The target is the UPF0292 protein AF_0905 from Archaeoglobus fulgidus: MEDYKPFFEAIDELKEKSENGWVVVVEGKKDVRSLRAIGVSGEIVVFTGYASTADTLKDRKVIILTDSDAKGMEIEKGLVEALKTYGKIPDVEIKRKIFSNVRKEISKVEEISAFYEKISGIEL

The starting binder is an antibody Fv: VH: EVQLVQSGAEVKKPGSSVKVSCKASGYTFTDYAISWVRQAPGQGLEWMGAIIPIYGEAYYAQKFQGRVTITADESTSTAYMELSSLRSEDTAVYYCAREGKYGKDEYFDYWGQGTLVTVSS VL: NFMLTQPHSVSESPGKTVTISCTRSSGSIDDDYVKWYQQRPGSAPTTVIYEDNQRPSGVPDRFSGSIDSSSNSASLTISGLKTEDEADYYCQSYDLSLYGDVFGGGTKLTVL

Predicted complex (target, then binder):
């Protein structure tokens, strides 16, 4: 039996924080669609540049949810540094929790909704 | 309008160094990475390295590791590439290019005009 | 690391269709997106394809990109060839293991 409980718990945590005013930062529009499909209801912002994205988010609670690959980590690191200039510490742990047990199967945020549907049996 | 304006052509002797500048305007300099790409006469494009100015971290192609240094100055919106221990095969046009993000991909959406570096004895 | 191999040159008549191949030597062509650049003599390159098959704004729809996973290759196809399409064309992909960009060797397109 595959143990996807940590994955579902991380998705529930993401949804809860999103409902409580945390802004989720993603890489593209397909990521937004994927997160909406699984029930993320709060504000989602697409990364447009390190300084510009950080300035938009300087007064907000932020979750960084970029892809779990080298390019996604590069964006995460740069955005963390940009937000530091405003004294902000974004949540980067939810991304680790989401991908830690499923990295062999998916690595991109846009893949989450289809994968969720596949392993839950719930048609989205 | 986005522009990348590079320093002028240079003639160098073997064993010396060259530092090429790339001044950015028309956008927020710290929003994008800058890559350096060279092209020897009659040859193809060769990626040398990149820098993320807001973070200050540079990445280098293995071929150039130890000979190339890429830096950025936020206050002047200028990136620099310095290549040391020059040889005749380093004769090339050196381009800076901005890595723009489009969808999930990144590509070189704006290029400098190029800087010819000639290495001759 | 891997190489991207392109034919040295291709030529075709105005109005016809040409396909330029880009074959990856090791690993999978599917590991990262393929970009295509057009370079006219004396000019910096410009992008004609990104994300395997997407066109930047202003690039005519007669430029198309495709991936063939079975031959481990990408292709740039230019239909309705015009004399202004005469240029060098480069494919490019990212090597995640080296954090670096890899360009193909380039293809000179001649329009006769």
């Amino acid at each position: 039996m595959e143990d996807y409980k940590p994955f579902f718990e991380a998705i529930d945590e993401l949804k809860e924080k999103s409902e409580n005013g945390w802004v989720v930062v993603v890489e593209g529009k397909k990521d937004v669609r994927s997160l909406r499909a699984i029930g993320v209801s709060g504000e989602i912002v697409v990364f447009t540049g390190y300084a510009s994205t950080a300035d938009t988010l300087k007064d907000r609670k932020v979750i960084i949810l970029t892809d779990s690959d080298a390019k996604g980590m590069e964006i995460e690191k740069g955005l963390v540094e940009a937000l530091k200039t405003y004294g902000k510490i974004p949540d980067v742990e939810i991304k680790r929790k989401i991908f830690s047990n499923v990295r062999k199967e998916i690595s991109k945020v846009e893949e989450i909704s289809a994968f969720y549907e596949k392993i839950s049996g719930i048609e989205l | 309008e986005v522009q990348l304006v590079q320093s002028g052509a240079e003639v160098k002797k073997p064993g010396s160094s060259v530092k090429v500048s790339c001044k950015a305007s028309g956008y927020t300099f710290t929003d994008y990475a800058i890559s350096w790409v060279r092209q020897a006469p009659g040859q193809g494009l060769e990626w040398m390295g990149a820098i993320i100015p807001i973070y200050g971290e540079a990445y280098y192609a293995q071929k150039f590791q130890g000979r190339v240094t890429i830096t950025a100055d936020e206050s002047t919106s200028t990136a620099y590439m310095e290549l040391s221990s020059l040889r005749s095969e380093d004769t090339a046009v050196y381009y800076c290019a901005r890595e723009g993000k489009y969808g999930k991909d990144e590509y070189f959406d704006y290029w400098g005009q190029g800087t010819l570096v000639t290495v001759s004895s | 690391n891997f190489m991207l191999t392109q034919p040295h040159s291709v030529s075709e008549s105005p109005g016809k269709t040409v396909t330029i191949s880009c074959t990856r030597s090791s690993g999978s062509i599917d590991d990262d997106y393929v970009k295509w650049y057009q370079q006219r003599p004396g000019s910096a390159p410009t992008t004609v394809i990104y994300e395997d098959n997407q066109r930047p704004s202003g690039v005519p729809d007669r430029f198309s990109g495709s991936i063939d996973s079975s031959s481990n290759s990408a292709s740039l196809t230019i239909s309705g060839l015009k004399t202004e399409d005469e240029a060098d064309y480069y494919c490019q992909s990212y090597d995640l293991s080296l954090y670096g960009d890899v360009f193909g060797g380039g293809t000179k397109l001649t329009v006769l």

The site spans a helical face of the target from Ala70 to Ala82, the segment from Phe47 to Ser52, and an acidic cluster of Glu27, Asp31, Asp67 and Glu110. Binder residues are marked VH or VL, and each chain is numbered sequentially.

All structures and binding effects here are computed, not measured. Each mutant is built on and compared with the best design so far, called the template.

## Mutant 1: two tyrosines

VH Tyr55 rests against target Lys77 and Glu81, and VL Tyr99 against target Ala70. What do VH Tyr55Phe and VL Tyr99Ser do together?

Result: Predicted binding is about the same, so the template stays. VH Phe55 keeps both neighbors and adds target Gly78, while VL Ser99 makes no lasting contact. The VH Tyr55 hydroxyl appears dispensable.

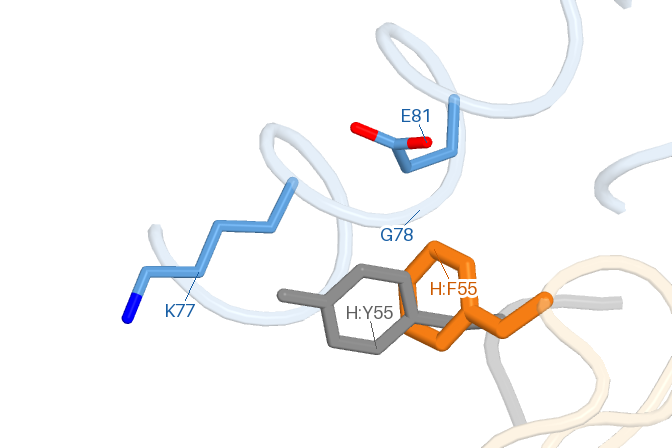
VH Tyr55Phe, with the old side chain gray, the new one orange, and target Lys77, Gly78 and Glu81 blue. Throughout, dashed lines are the polar contacts of just the one model drawn; some don't hold up in repeat predictions, and the text doesn't count them.

## Mutant 2: two alanines

Neither VH Ala33 nor VH Ala50 touches the target consistently. What happens with VH Ala33His and Ala50Arg?

Result: The pair is predicted to boost binding greatly, and this mutant becomes the template. VH His33 presses against target Tyr50 and hydrogen-bonds to it, while VH Arg50 has no steady target partner. Nearby, VH Ile54 and Tyr55 both reach target Gly78. The histidine is the more obvious explanation, but neither change is tested alone.

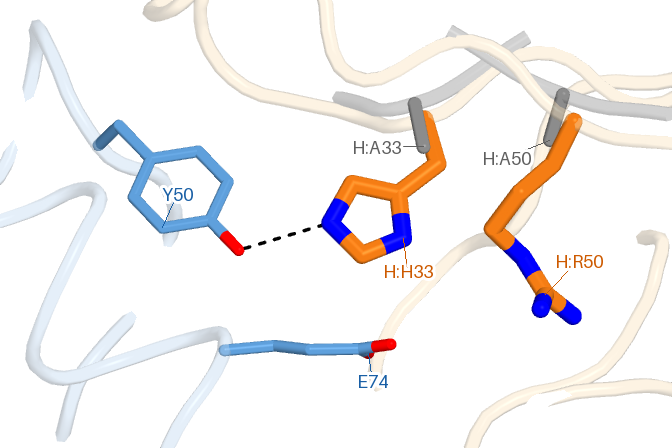
VH Ala33His and Ala50Arg with target Tyr50 and Glu74.

## Mutant 3: leucine at VL 99

VL Tyr99 lies against target Ala70. How does VL Tyr99Leu compare?

Result: Binding is predicted to hold level, and the template is unchanged. The leucine only grazes target Ala70 and Glu74. Together with the earlier serine, this suggests that the ring contributes little.

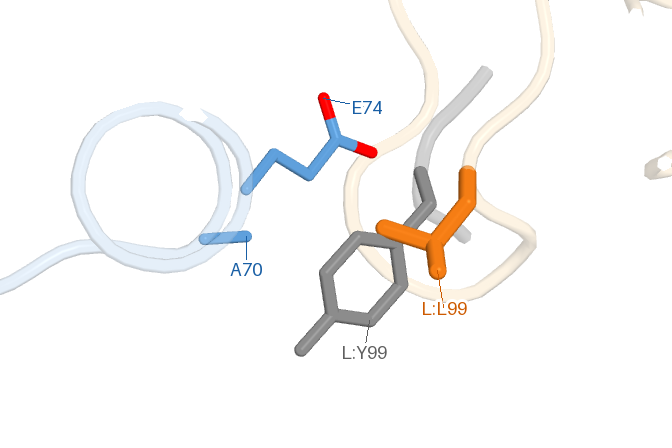
VL Tyr99Leu beside target Ala70 and Glu74.

## Mutant 4: CDR-H1 side chains

VH Asp31 touches target Gly49 and hydrogen-bonds to Ser52 and the backbone from Tyr50 to Ser52. VH His33 also engages target Tyr50. What follows from VH Asp31Ser and His33Ala?

Result: These changes are predicted to destabilize the complex severely and are dropped. No reliable binding arrangement emerges, so new contacts cannot be read. Weakening two holds on the same target segment is a plausible cause.

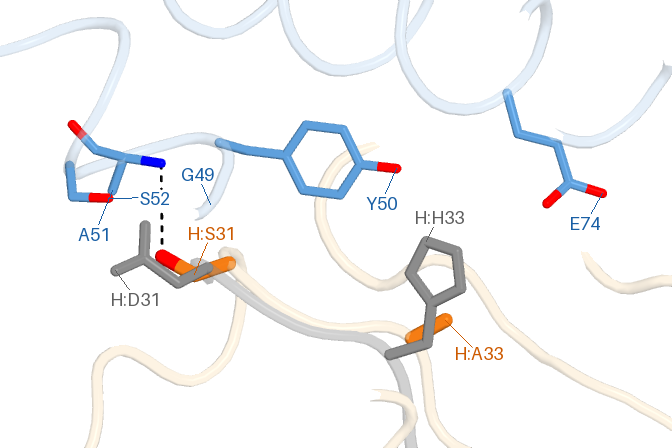
VH Asp31Ser and His33Ala with target Gly49, Tyr50, Ala51, Ser52 and Glu74.

## Mutant 5: tyrosine at VH 106

VH Glu106 only brushes target Lys71 and Ile75. What does VH Glu106Tyr do?

Result: The change is predicted to be roughly neutral and is not kept. The ring settles against both residues, and target Lys71 trades a salt bridge with VL Asp32 for one with VH Glu99. Closer contact with these two residues is apparently not enough.

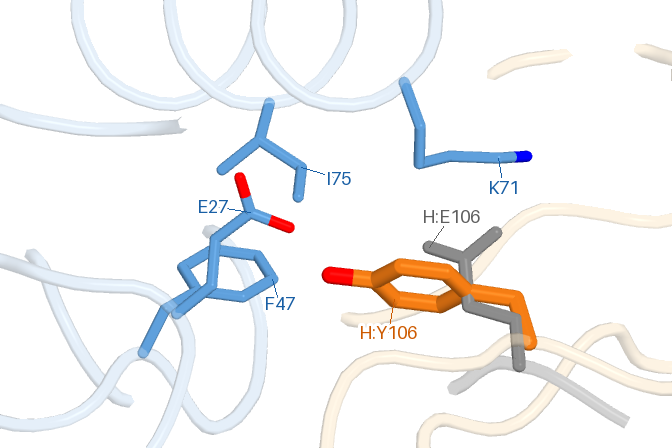
VH Glu106Tyr among target Glu27, Phe47, Lys71 and Ile75.

## Mutant 6: tryptophan at VH 106

The template still has VH Glu106 skimming target Lys71 and Ile75. What about VH Glu106Trp?

Result: Tryptophan is predicted to stabilize the complex and enters the template. It meets target Lys71 and Ile75 and brings the same salt bridge exchange as tyrosine, but it also reaches target Phe47. Covering more of this hydrophobic patch probably makes the difference.

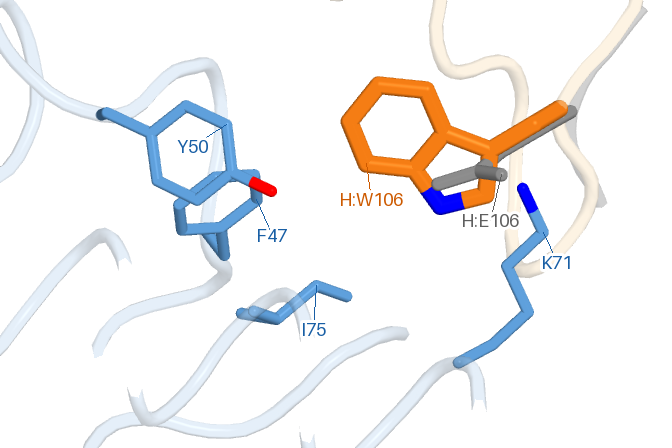
VH Glu106Trp among target Phe47, Tyr50, Lys71 and Ile75.

## Mutant 7: arginine and proline

VH Ile54 nestles among target Tyr50, Gly78 and Ala82, while VL Leu96 meets target Asp69 and Ala70. How do VH Ile54Arg and VL Leu96Pro fare?

Result: They are predicted to diminish binding, so the template stands. VH Arg54 lies against target Thr85 instead, and VL Pro96 hardly reaches target Ala70. A charged group likely suits the isoleucine's largely nonpolar spot poorly, though the proline may share the cost.

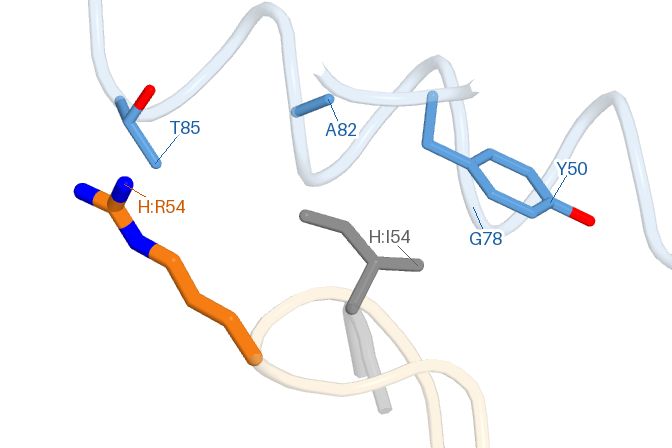
VH Ile54Arg with target Tyr50, Gly78, Ala82 and Thr85.

## Mutant 8: changes in three loops

VH Asp31 bonds to target Tyr50 through Ser52, VH Tyr55 covers target Lys77, Gly78 and Glu81, and VL Leu96 touches target Asp69 and Ala70. What comes of VH Asp31Ser, VH Tyr55Trp and VL Leu96Gly?

Result: The combination is predicted, with some doubt, to diminish binding and is set aside. VH Ser31 keeps only part of the hydrogen-bond network, losing target Ala51. VH Trp55 shifts from target Glu81 toward Glu74, and VL Gly96 makes scant contact. The thinner network could explain a loss, but so could the other changes.

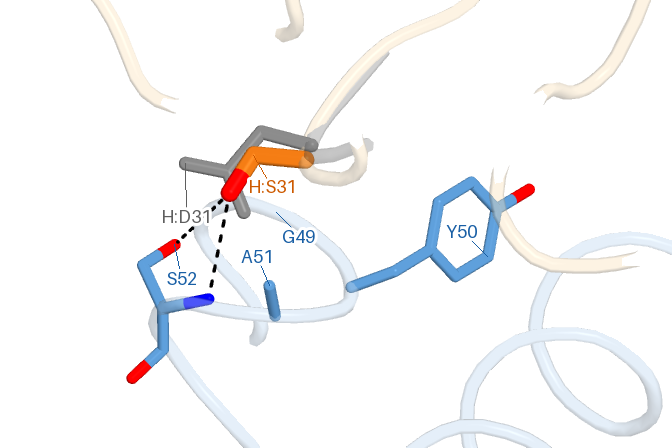
VH Asp31Ser beside target Gly49, Tyr50, Ala51 and Ser52.

## Mutant 9: CDR-H2 and CDR-H3

VH Ile54 contacts target Tyr50, Gly78 and Ala82; VH Tyr55 contacts target Lys77, Gly78 and Glu81; and VH Trp106 contacts target Phe47, Lys71 and Ile75. What is the effect of VH Ile54Met, Tyr55Arg and Trp106Phe?

Result: Predicted stability barely moves, and the template is retained. VH Met54 fills the isoleucine's spot and adds target Ala51 and Glu81. VH Arg55 forms a salt bridge with target Glu74 but sits near positive Lys77, effects that may cancel. VH Phe106 keeps the tryptophan's partners, consistent with target Phe47 mattering.

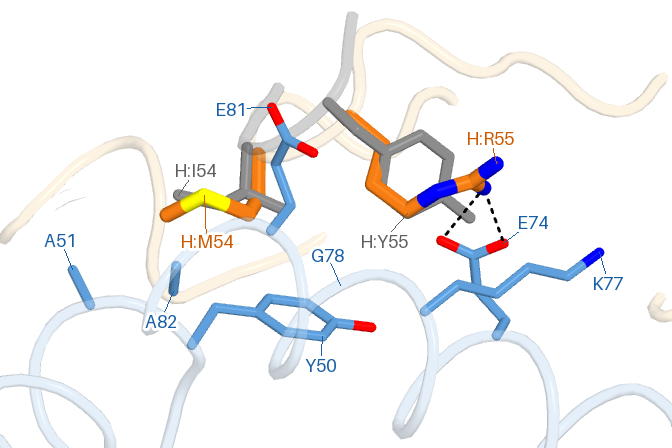
VH Ile54Met and Tyr55Arg with target Tyr50, Glu74, Lys77, Glu81 and their neighbors.

## Mutant 10: CDR-H3 and CDR-L3

VH Lys101 lies along target Glu27 and Phe47, hydrogen-bonding to their backbones. VL Leu96 touches target Asp69 and Ala70, and VL Asp101 has no regular contact. What do VH Lys101Tyr, VL Leu96Ser and VL Asp101Trp do?

Result: The mutant is predicted to boost binding, and all three changes carry forward. VH Tyr101 keeps the bond to target Glu27 and rests on Phe47 and Ile75, while VH Trp106 gains target Tyr50. VL Ser96 and Trp101 merely graze the target, whose Lys71 now pairs with VH Asp105 and VL Asp32 instead of VH Glu99. Fuller coverage of the hydrophobic patch is a likely reason, although no change is isolated.

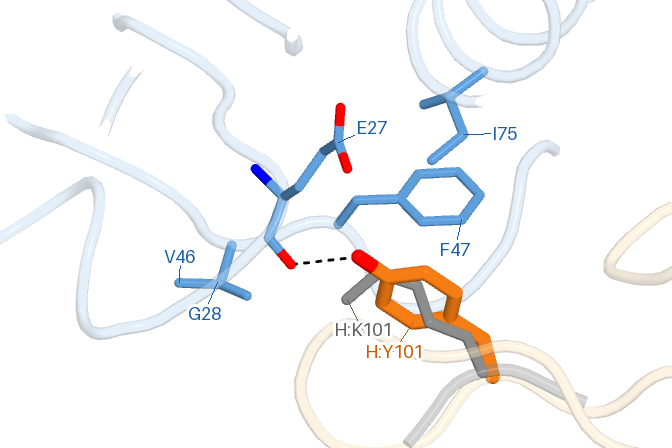
VH Lys101Tyr among target Glu27, Gly28, Val46, Phe47 and Ile75.

## Mutant 11: CDR-H1 and CDR-L3

VH Thr28 skims target Ala51 and Ser52, VH His33 bonds to target Tyr50, and VL Trp101 brushes target Lys71. How does the complex respond to VH Thr28Leu, VH His33Met and VL Trp101Asp?

Result: This set is predicted to destabilize the complex and is discarded. VH Leu28 gains firmer contact with target Ser52, but neither VH Met33 nor VL Asp101 holds the target, and VH Ile52 loses target Tyr50 and Glu74. As in mutant 4, removing the histidine is a likely contributor.

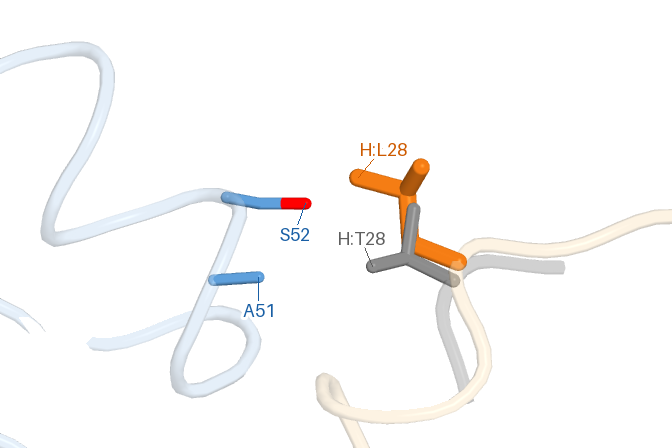
VH Thr28Leu beside target Ala51 and Ser52.

## Mutant 12: leucine and serine

VH Asp31 hydrogen-bonds to target Tyr50, Ala51 and Ser52, and VH Tyr55 lies across target Lys77, Gly78 and Glu81. Where do VH Asp31Leu and Tyr55Ser lead?

Result: Together they are predicted to diminish binding sharply, and neither is adopted. VH Leu31 still touches its segment but makes none of the hydrogen bonds, and VH Ser55 scarcely reaches target Glu81. Aspartate is well suited to the exposed backbone NH groups where a helix begins, so its loss probably compounds that of the ring.

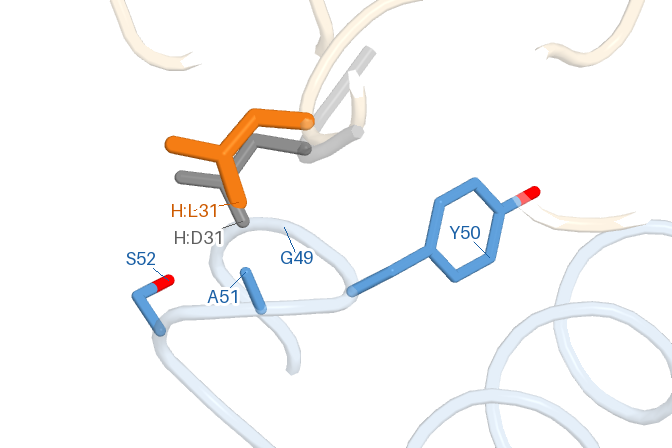
VH Asp31Leu with target Gly49, Tyr50, Ala51 and Ser52.

## Mutant 13: long side chains

VH Ile52 touches target Tyr50 and Glu74, and VH Tyr55 touches target Lys77, Gly78 and Glu81. VH Tyr101 engages target Glu27, Phe47 and Ile75. What happens with VH Ile52Arg, Tyr55Lys and Tyr101Met?

Result: The trio is predicted to destabilize the complex greatly, so the template remains. The modelled placement is too uncertain to show new contacts. Losing two rings while adding positive charge near target Lys77 may be responsible.

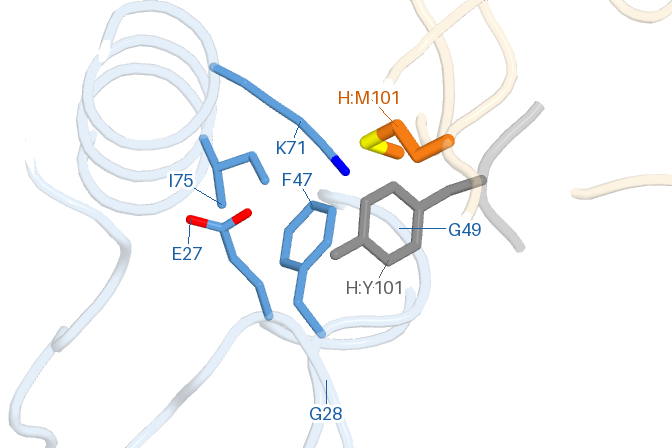
VH Tyr101Met with target Glu27, Gly28, Phe47, Gly49, Lys71 and Ile75.

## Mutant 14: VH 101 and 104

VH Tyr101 bonds to target Glu27 and covers Phe47 and Ile75. VH Lys104 lies against target Glu27 and forms salt bridges with target Asp31, Asp67 and Glu110. What do VH Tyr101Lys and Lys104Met do?

Result: They are predicted to diminish binding steeply and are not kept. No dependable model of the complex emerges. Earlier templates tolerate lysine at VH 101, so removing the charge that faces the acidic cluster is the likelier main cause.

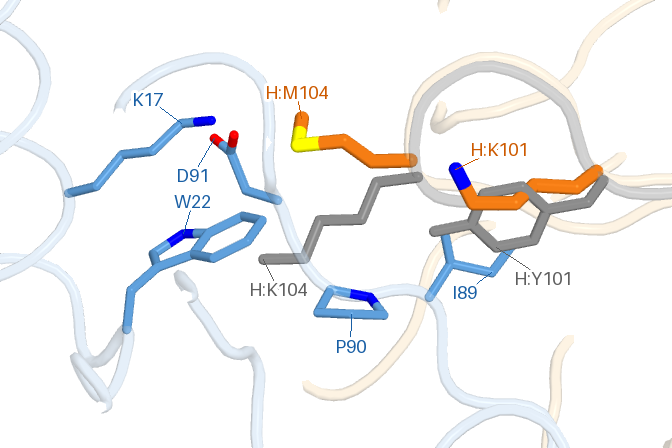
VH Lys104Met and Tyr101Lys, with the old binder overlaid on the new pose, near target Lys17, Trp22, Ile89, Pro90 and Asp91.

## What the predictions favor

The best design overall is mutant 10: VH: EVQLVQSGAEVKKPGSSVKVSCKASGYTFTDYHISWVRQAPGQGLEWMGRIIPIYGEAYYAQKFQGRVTITADESTSTAYMELSSLRSEDTAVYYCAREGYYGKDWYFDYWGQGTLVTVSS VL: NFMLTQPHSVSESPGKTVTISCTRSSGSIDDDYVKWYQQRPGSAPTTVIYEDNQRPSGVPDRFSGSIDSSSNSASLTISGLKTEDEADYYCQSYDSSLYGWVFGGGTKLTVL

It carries VH Ala33His, Ala50Arg, Lys101Tyr and Glu106Trp, plus VL Leu96Ser and Asp101Trp. It is predicted to bind far better than the start, with a confidently modelled interface.

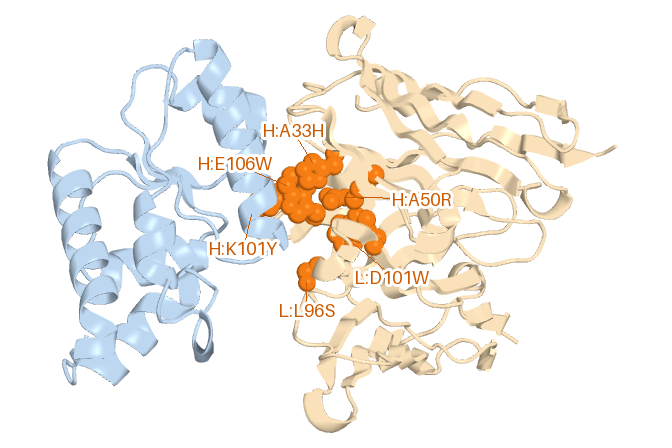
The whole final complex, with the target pale blue, the binder pale orange, and side chains that differ from the start as orange spheres.

The predictions favor an interface carried mainly by VH. The target segment around Tyr50 wants hydrogen-bonding partners, supplied by VH Asp31 and His33. The target's Phe47 and Ile75 patch suits aromatic rings at VH 101 and 106, with Trp106 the only gain traced to a single change. The helical face suits nonpolar side chains at VH 52 and 54, and tyrosine, phenylalanine or possibly arginine at VH 55.

Complementary charges surround this core. VH Lys104 faces the acidic cluster, VH Arg50 and Glu57 pair with target Glu74 and Lys77 respectively, and VH Asp105 and VL Asp32 meet target Lys71. VL 96 and 99 appear more forgiving.

The unfavorable mutants all combine changes, so the cautions are inferences. The predictions argue against stripping hydrogen bonds from VH 31 or 33, placing arginine at VH 52 or 54, shrinking VH 55 to serine, or neutralizing VH Lys104.